# Shaping a nanobody against Cas6f/Csy4

The target is the CRISPR-associated endonuclease Cas6f/Csy4 of Pectobacterium atrosepticum: MDHYIDIRVQPDPEFTASQLLNALFAKLHRVLGQLANGKIGISFPEVGKTLGECLRLHGTEDALSTLEKTSWLKGLRDYTQVSECKVVPNGVKFRTVRRVQLKSSAERLRRRSVSKGWLTAAEAAARIPDAVEKRSALPFVQIKSLSNGQMFFVFVEHGPLQNAPTAGRFSSYGLSTEATVPWF

The starting binder is a 120-residue nanobody: QVQLVESGGALVQPGGSLRLSCAASGFSVSDYIASWYRQAPGKEREWVAAIDADIDVTSYEDSVKGRFTISRDDARNTVYLQMNSLKPEDTAVYYCARRERIKGKRIYYWGQGTQVTVSS

Predicted starting complex, target first:
């Protein structure tokens, strides 16, 4: 992970920053799934309450060149600014960037309450309605499932900083629970 | 030669429906983001809807959400705008558009427009 490319979305009246980032992430997911090499990670250097407007690609020069040759952005290139492939600065720290799955649902909470003896089934239905589902405070993208066409959320967490990199593979989202990317 | 030709505009009653078509030539609609704009008399041209042809992502101006649907047919190289629950405020000339960036400049390719009139 010694090189990077920045892709900055350019919102306008047609698309907001979040809509463009969703589209960018969906196109990236498709092409990374096709390449299936696990060599490209991502980060969001402007992350805060949202993921911001910049998606950073991380990899070797060869891995990033292979991705570029696919011309995966197509028409979205008119809505983005793409940097040259650059060398990662010296003295940077490292972190994971991972997908977080939401576990809780009202049904699961109701079942646990009944199984622990805290509530009867009738009490659980009355006191834990379907609208009690938790939402993550993590920033996210929303994309369409390639298999069933349903929209779903990908919640993203930038892990704690560490001094040394951890090697590993990245998913078809460019995310990993173990492998780190440079943070700068 | 990039061309966009709109059709399907008509006079309709409030609450009615209409489907506009935008036939494209000189490029493939599957390779570009396509948009619909409209211009009412005495007003500026305003964006209505857009579709990212590659991943079928759509976006709509707030006043038309839930009433209008943009779609495409790659085999016919055509973009559609299905307009339901039409209101007098929807009266305008509707334009199909394609955008691209050449040397940092944004360039639009427009059709000639099709008139939609919503009146009792």
């Amino acid at each position: 992970m010694d090189h990077y490319i920045d892709i900055r979305v350019q919102p306008d009246p047609e698309f907001t920053a979040s809509q463009l980032l969703n589209a960018l992430f969906a196109k990236l997911h498709r092409v990374l799934g096709q390449l299936a090499n696990g060599k490209i990670g991502i980060s969001f250097p402007e992350v805060g309450k949202t993921l911001g407007e910049c998606l950073r690609l991380h990899g070797t020069e060869d891995a990033l060149s292979t991705l570029e040759k696919t011309s995966w952005l197509k028409g979205l290139r008119d809505y983005t600014q793409v940097s040259e492939c650059k060398v990662v600065p010296n003295g940077v720290k490292f972190r994971t960037v991972r997908r977080v799955q939401l576990k809780s649902s009202a049904e699961r909470l109701r079942r646990r309450s009944v199984s622990k003896g805290w509530l009867t089934a009738a009490e659980a239905a009355a006191r834990i309605p379907d609208a009690v589902e938790k939402r993550s405070a993590l920033p996210f993208v929303q994309i369409k499932s390639l298999s069933n066409g349903q929209m779903f959320f990908v919640f993203v967490e930038h892990g704690p900083l560490q001094n040394a990199p951890t090697a590993g593979r990245f998913s078809s989202y460019g995310l990993s629970t173990e492998a780190t990317v440079p943070w700068f | 030669q990039v061309q966009l030709v709109e059709s399907g505009g008509a006079l309709v009653q409030p609450g009615g429906s209409l489907r506009l078509s935008c036939a494209a030539s000189g490029f493939s609609v599957s390779d570009y983001i396509a948009s619909w704009y409209r211009q009412a008399p005495g007003k500026e041209r305003e964006w209505v809807a857009a579709i990212d042809a590659d991943i079928d992502v759509t976006s709509y101006e707030d006043s038309v959400k839930g009433r209008f649907t943009i779609s495409r047919d790659d085999a016919r190289n055509t973009v559609y705008l299905q307009m339901n629950s039409l209101k007098p405020e929807d009266t305008a000339v509707y334009y199909c558009a394609r955008r691209e960036r050449i040397k940092g400049k944004r360039i639009y390719y427009w059709g000639q427009g099709t008139q939609v009139t919503v009146s009792s």

The target site includes a loop (Asp12, Pro13, Glu14, Phe15), helical residues (Gln19, Leu20, Ala23, Lys27, Gly75, Leu76, Asp78, Tyr79) and Lys144 on a strand. All structures and binding outcomes here come from computation rather than experiment.

Each mutant is made from, and compared with, the working design, the best so far. Residues belong to the nanobody unless labelled as the target's, and numbering is sequential rather than by an antibody scheme.

## 1. Ala50→His + Asp54→Trp + Arg101→Thr

Q: In CDR2, Ala50 rests on target Phe15 and Asp54 forms salt bridges with target Lys27 and Arg30. In CDR3, Arg101 hydrogen-bonds to target Asp78. How does predicted affinity change?

A: Predicted affinity falls, and no reliable pose emerges. Histidine may crowd target Phe15, but the substitutions cannot be judged separately.

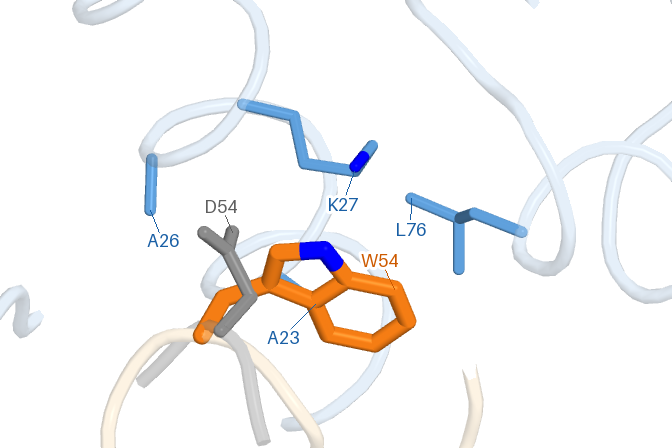
Asp54→Trp near target Ala23, Lys27 and Leu76, with the old binder laid onto the new pose (old side chain gray, new orange, target blue). These views use one predicted model apiece and draw its polar contacts as dashes; a bond that most other predictions lack is treated as absent in the text.

## 2. Ala50→Leu + Asp54→Glu + Arg106→Asn

Q: Ala50 touches target Phe15, Asp54 pairs with target Lys27 and Arg30, and CDR3's Arg106 grazes target Asp12. True or false: this mutant is predicted to bind less tightly.

A: True, far less tightly, and its placement is uncertain. Glutamate preserves the charge, so leucine's bulk is one suspect.

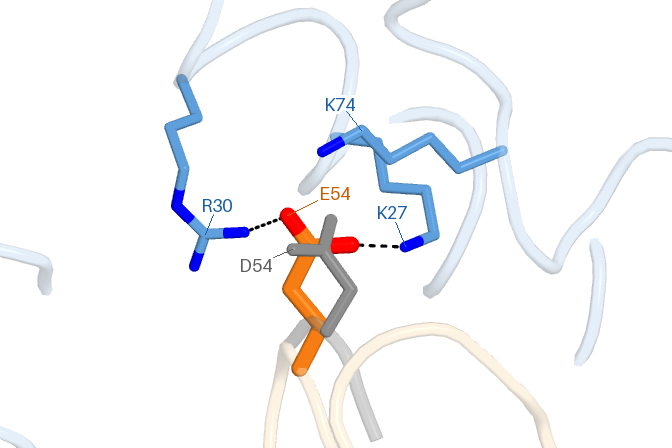
Asp54→Glu near target Lys27, Arg30 and Lys74.

## 3. Asp54→Gln + Ser59→His

Q: Asp54 pairs with target Lys27 and Arg30. CDR2's Ser59 lies against target Phe15 and hydrogen-bonds to the target's Gln19 and Glu14 backbone. Would predicted binding be better or worse?

A: Worse, with no dependable pose. A ring may fit poorly in serine's place, though the charge lost at 54 could also matter.

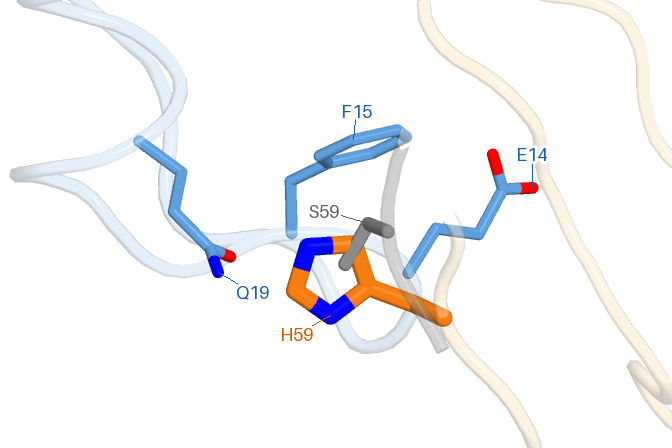
Ser59→His near target Glu14, Phe15 and Gln19.

## 4. Asp31→Ser + Ser35→Lys + Asp52→Ser

Q: In CDR1, Asp31 brushes target Lys74 and Gly75, and Ser35 hydrogen-bonds to target Glu14. CDR2's Asp52 pairs with target Lys27. Does the modelled grip weaken or strengthen?

A: It weakens, leaving the pose unresolved. Lysine may be too long for position 35, or Asp52's carboxylate may be missed.

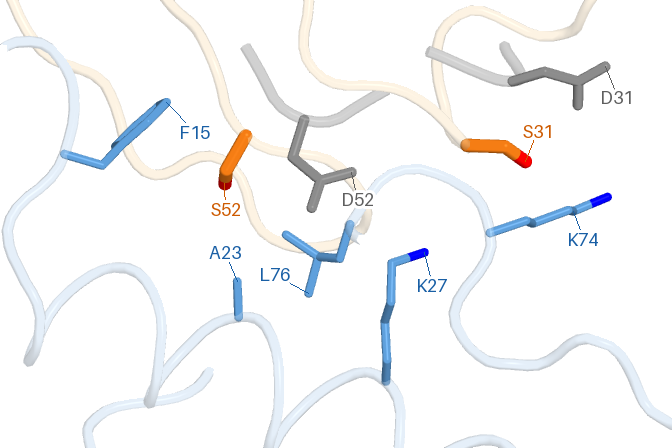
Asp31→Ser + Asp52→Ser near target Phe15, Lys27 and Lys74.

## 5. Ile33→Phe + Ala50→Leu + Tyr108→Asn

Q: CDR1's Ile33 meets target Phe15 and Tyr79, Ala50 meets target Phe15, and CDR3's Tyr108 skims target Glu14. Is this mutant expected to bind worse?

A: Yes, worse, and it cannot be placed reliably. Larger side chains may overfill the space around target Phe15.

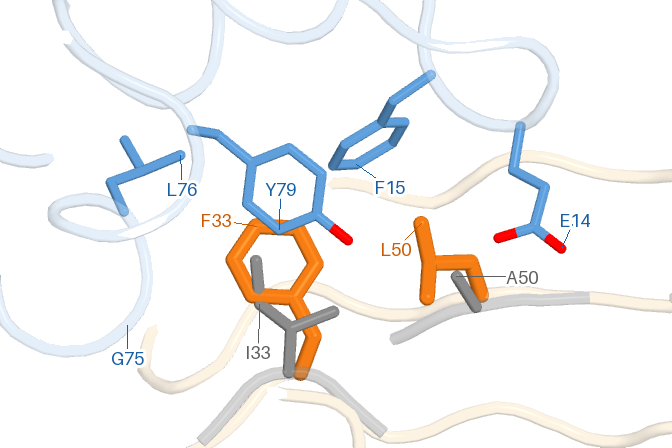
Ile33→Phe + Ala50→Leu near target Glu14, Phe15 and Tyr79.

## 6. Ile33→Met + Ser59→Asp

Q: Ile33 sits against target Phe15 and Tyr79, while Ser59 contacts target Glu14, Phe15 and Gln19. What happens to predicted affinity?

A: It falls, and the pose is unclear. Aspartate would bring negative charge near target Glu14, a possible source of repulsion.

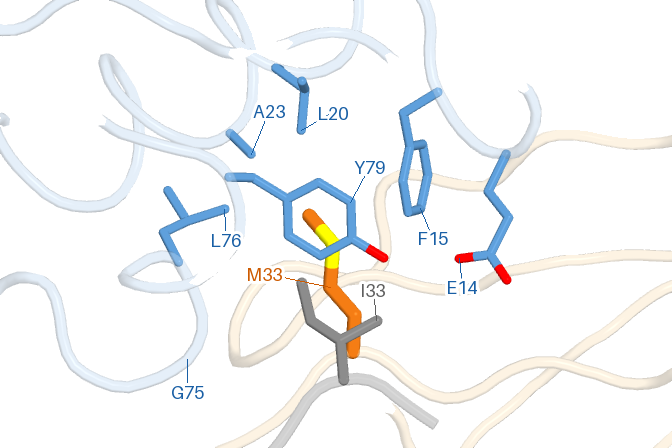
Ile33→Met near target Phe15, Leu76 and Tyr79.

## 7. Asp54→Arg

Q: Asp54 forms salt bridges with target Lys27 and Arg30, and its backbone bonds to the latter. True or false: reversing its charge loosens predicted binding.

A: False; predicted binding is far tighter, and this becomes the working design. Arg54 forms a salt bridge with target Asp78, and its backbone bonds to target Lys27. The pose shifts: Asp52 replaces Arg99 in hydrogen-bonding to target Tyr79, and Ile55 leaves target Ala23 for target Leu76 and Tyr79. This hydrophobic repacking may matter as much as the new charge.

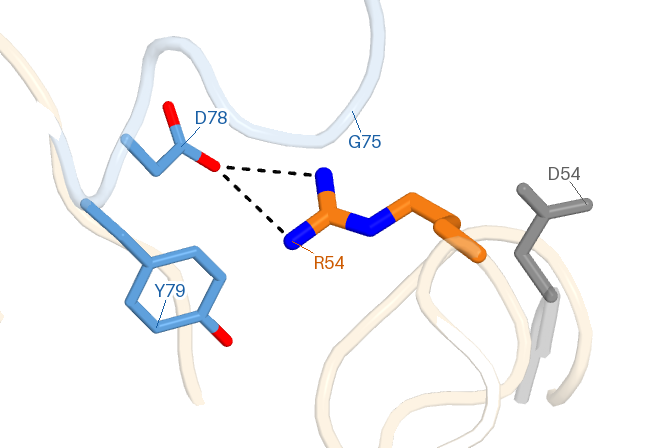
Asp54→Arg near target Gly75, Asp78 and Tyr79, with the old binder laid onto the new pose.

## 8. Asp52→Leu + Asp56→Trp + Arg101→Ser

Q: Asp52 touches target Phe15 and bonds to target Tyr79, CDR2's Asp56 pairs with target Lys144, and Arg101 holds target Asp78. Would modelled binding be better or worse?

A: Far worse, with no trustworthy pose. Leucine and tryptophan cannot reproduce the aspartates' polar contacts, which plausibly contributes.

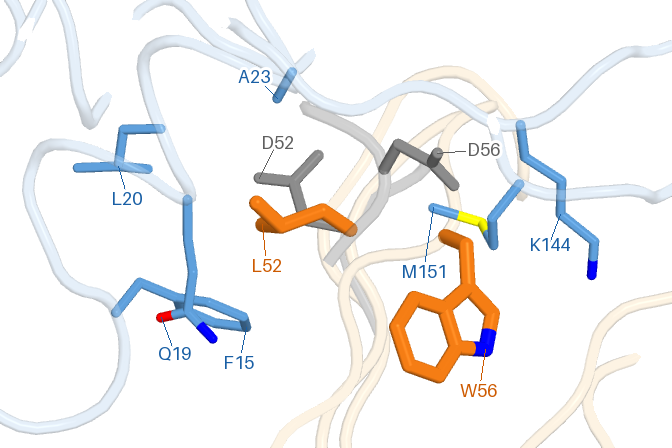
Asp52→Leu + Asp56→Trp near target Phe15, Gln19 and Lys144, with the old binder laid onto the new pose.

## 9. Asp52→Leu + Ile55→Lys + Arg99→Tyr

Q: Asp52 bonds to target Tyr79, and CDR2's Ile55 covers target Gly75, Leu76 and Tyr79. CDR3's Arg99 forms salt bridges with target Asp12 and Glu14. Does the predicted grip weaken or strengthen?

A: It weakens greatly, and no pose stands out. Placing charge on a hydrophobic patch and removing it beside an acidic loop could both be costly.

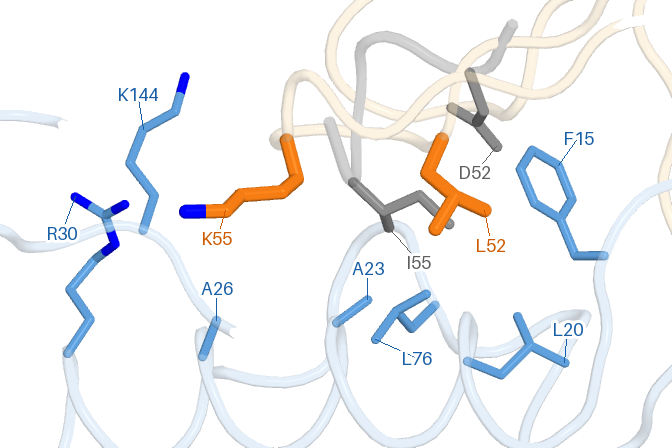
Asp52→Leu + Ile55→Lys near target Phe15, Ala23 and Leu76.

## 10. Ser35→Lys

Q: Ser35 now only just reaches target Glu14. Is the lysine mutant predicted to bind worse?

A: Yes, far worse, even though Lys35 forms a salt bridge with target Glu14. Ile55 gains packing, but Ile33 loses target Tyr79, and Val57 and Thr58 lose target Gln19. The longer side chain probably makes its bridge at the expense of the surrounding fit.

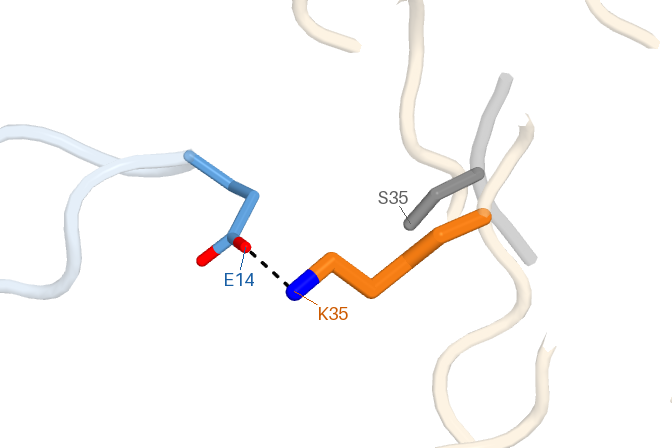
Ser35→Lys beside target Glu14.

## 11. Arg101→Lys

Q: Arg101 leans on target Asp78 and hydrogen-bonds to its backbone. How does predicted affinity respond?

A: It rises, and Lys101 joins the working design. Lysine keeps the hydrogen bond without the packing, and Ile33 loses target Phe15. These contacts do not explain the gain.

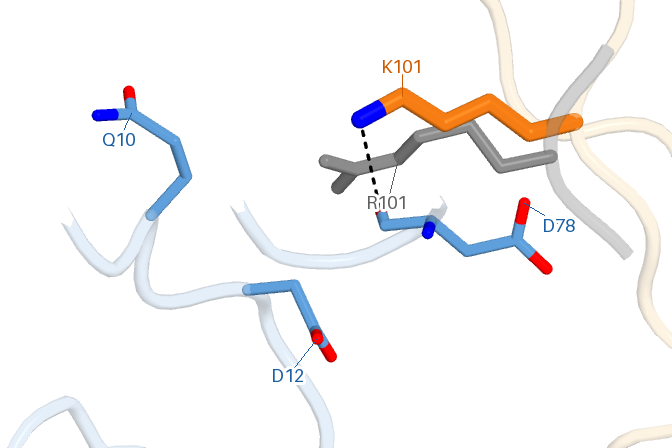
Arg101→Lys near target Gln10, Asp12 and Asp78.

## 12. Ser35→Lys + Asp56→Glu

Q: Ser35 grazes target Glu14, and Asp56 pairs with target Lys144. True or false: this mutant is computed to bind less tightly.

A: True, by a wide margin. Lys35 bridges to target Glu14, and Glu56 to target Arg30. Despite gains elsewhere, framework Tyr37 loses its bond to target Glu14, Ala50 leaves target Phe15, and Ile33 leaves target Tyr79. Lys35, already costly alone, is the likelier cause.

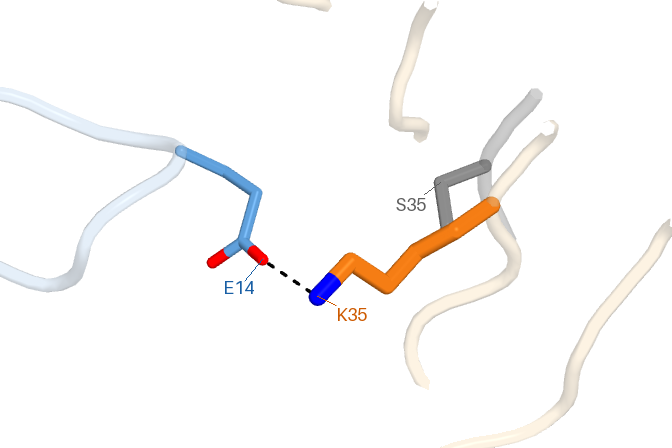
Ser35→Lys beside target Glu14.

## 13. Arg54→Glu + Thr58→Ile + Ile107→Val

Q: Arg54 contacts target Lys27, Gly75 and Asp78. CDR2's Thr58 bonds through its backbone to target Gln19, and CDR3's Ile107 has no lasting contact. Would predicted binding be better or worse?

A: Slightly better, so all three are carried forward. Glu54 retains only target Gly75, Ile58 keeps the backbone bond, and Val107 stays uninvolved. Ser35 regains its bond to target Glu14, and Ile55 its contact with target Ala23. The salt bridge at 54 appears dispensable here, perhaps offset by these adjustments.

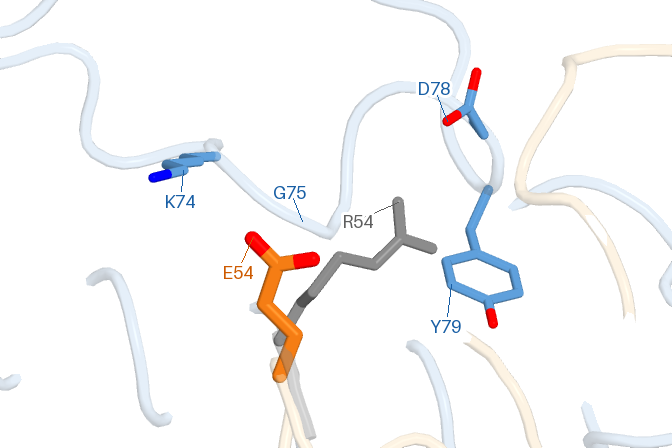
Arg54→Glu near target Gly75, Asp78 and Tyr79.

## 14. Asp52→Tyr + Ser59→Leu + Tyr108→His

Q: Asp52 hydrogen-bonds to target Tyr79, Ser59 to target Glu14 and Gln19, and Tyr108 to target Glu14. Does the modelled grip weaken or strengthen?

A: It weakens sharply, without a credible pose. Asp52 and Ser59 both lie against target Phe15, where bulkier replacements probably disrupt packing and hydrogen bonding together.

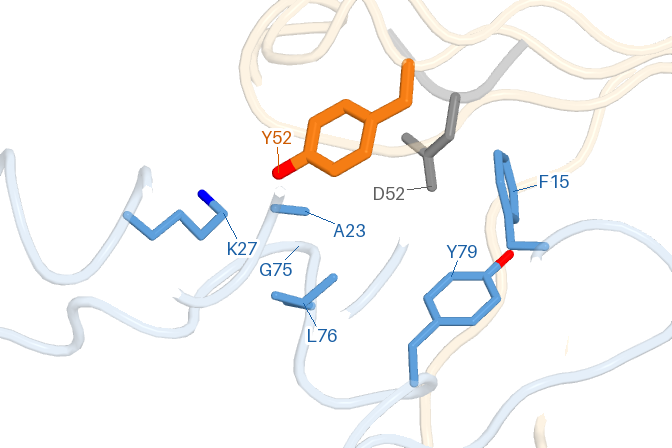
Asp52→Tyr near target Phe15, Lys27 and Tyr79.

## 15. Glu54→Arg + Lys103→Val + Arg106→Trp

Q: Glu54 touches target Gly75. In CDR3, Lys103 bonds to target Arg77, Asp78 and Thr80, and Arg106 rests on target Pro13. Is this mutant expected to bind worse?

A: No, better, and it becomes the working design. Arg54 recovers target Lys27 and Asp78, Val103 makes no persistent contact, and Trp106 settles against target Asp78 and Tyr79. The restored salt bridge and aromatic packing may both help, but neither is isolated here.

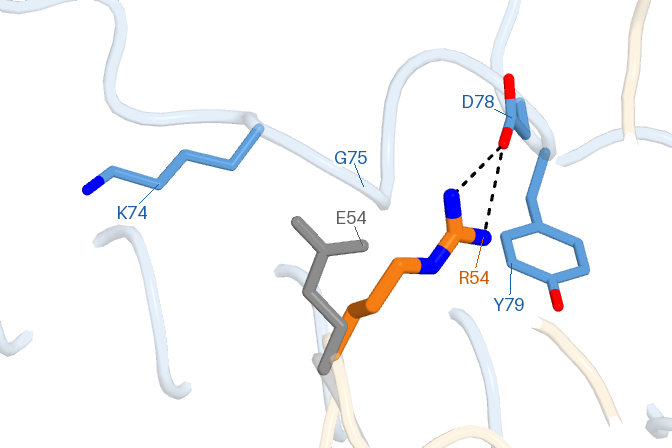
Glu54→Arg near target Gly75, Asp78 and Tyr79.

## 16. Ser35→Lys

Q: In this working design, Ser35 hydrogen-bonds to target Glu14. How does lysine change predicted affinity?

A: It falls. The salt bridge to target Glu14 forms again, while Ile33 loses target Tyr79 and Ile55 loses target Ala23. Length again seems to outweigh a complementary charge.

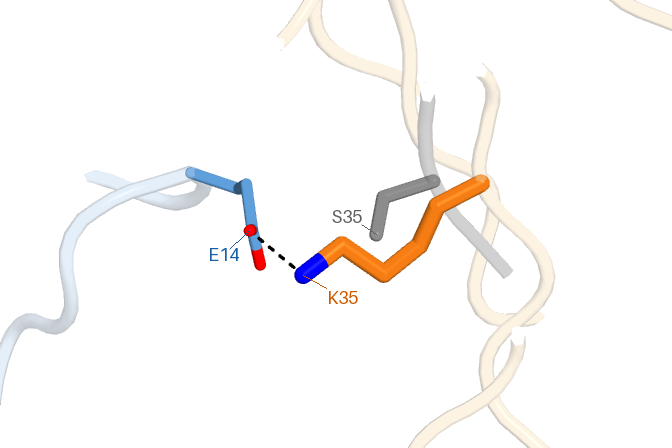
Ser35→Lys beside target Glu14.

## 17. Ile33→Ala + Ala34→Met

Q: Ile33 contacts target Phe15 and Tyr79, while its CDR1 neighbour Ala34 has no regular target partner. True or false: predicted binding becomes less tight.

A: False; it is predicted to be slightly tighter, and both substitutions stay. Ala33 merely brushes target Tyr79, Met34 stays off the interface, and Ile55 loses target Ala23. The contacts offer no clear reason for the gain.

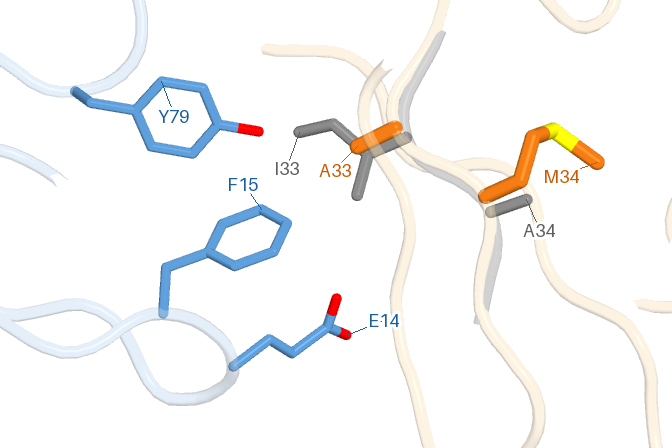
Ile33→Ala + Ala34→Met near target Glu14, Phe15 and Tyr79.

## 18. Ser59→Tyr

Q: Ser59 touches target Phe15 and bonds to the target's Gln19 and Glu14 backbone. Would predicted binding be better or worse?

A: Neither; it is about the same, and serine stays. Tyr59 lies across target Phe15, Thr16 and Gln19. Broader packing apparently offsets the lost hydrogen bonds, so size alone is no barrier here.

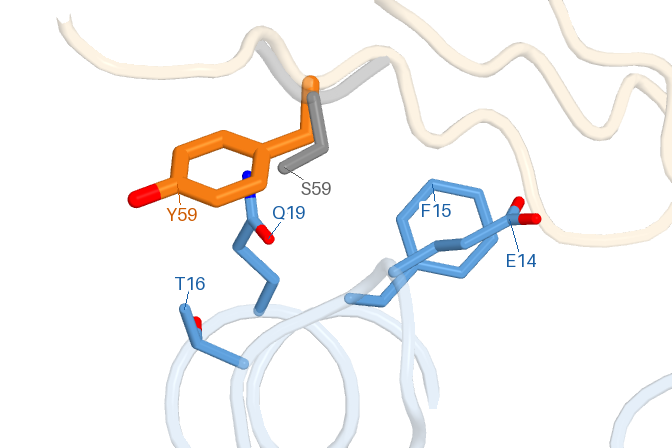
Ser59→Tyr near target Glu14, Phe15, Thr16 and Gln19.

## 19. Ile51→Trp + Arg54→Ile

Q: CDR2's Ile51 skims target Phe15, and Arg54 contacts target Lys27, Gly75 and Asp78. Does the predicted grip weaken or strengthen?

A: It weakens. Trp51 still hardly reaches target Phe15, and Ile54 keeps only the backbone bond to target Lys27. Asp56 loses its salt bridge to target Lys144, and Tyr37 and Val57 lose packing. Either substitution could be unsettling CDR2.

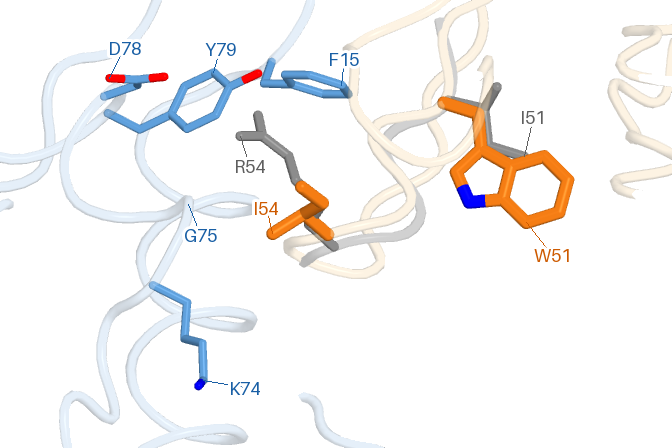
Ile51→Trp + Arg54→Ile near target Phe15, Gly75 and Asp78.

## What this target wants from a binder

The best design is mutant 17, predicted to bind far better than the start, in a confidently modelled pose. It carries Ile33→Ala + Ala34→Met + Asp54→Arg + Thr58→Ile + Arg101→Lys + Lys103→Val + Arg106→Trp + Ile107→Val.

Its sequence: QVQLVESGGALVQPGGSLRLSCAASGFSVSDYAMSWYRQAPGKEREWVAAIDARIDVISYEDSVKGRFTISRDDARNTVYLQMNSLKPEDTAVYYCARREKIVGKWVYYWGQGTQVTVSS

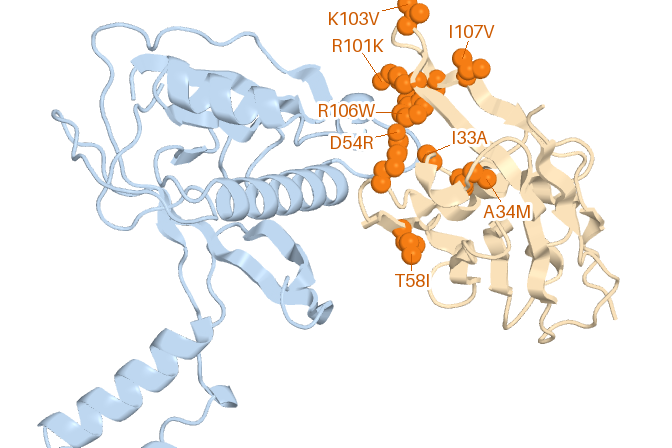
The final complex, with the target pale blue, the nanobody pale orange and side chains that differ from the start as orange spheres.

At the target's acidic loop, the predictions favor Arg99 pairing with target Asp12 and Glu14, with the hydroxyls of Ser35 and Tyr37 bonding to the latter and framework Trp47 resting against it. Around target Phe15 they favor small Ala50, Asp52 (which also bonds to target Tyr79), nonpolar Val57, and serine or tyrosine at 59.

Along target Gly75 to Tyr79, they favor hydrophobic Ile55, with Arg54 and Lys101 facing target Asp78. Both basic residues improve predicted binding as single substitutions, although glutamate at 54 is tolerated in one combination. Aromatic Trp106 has support only as part of a group. Acidic Asp56 suits target Lys144, and the backbone at 58 holds target Gln19.

The predictions argue most clearly against lysine at 35, despite its salt bridge. More tentatively, because the evidence comes from combined substitutions, they disfavor enlarging Ala50, replacing Asp52, Asp56 or Arg99, and placing a charge at 55.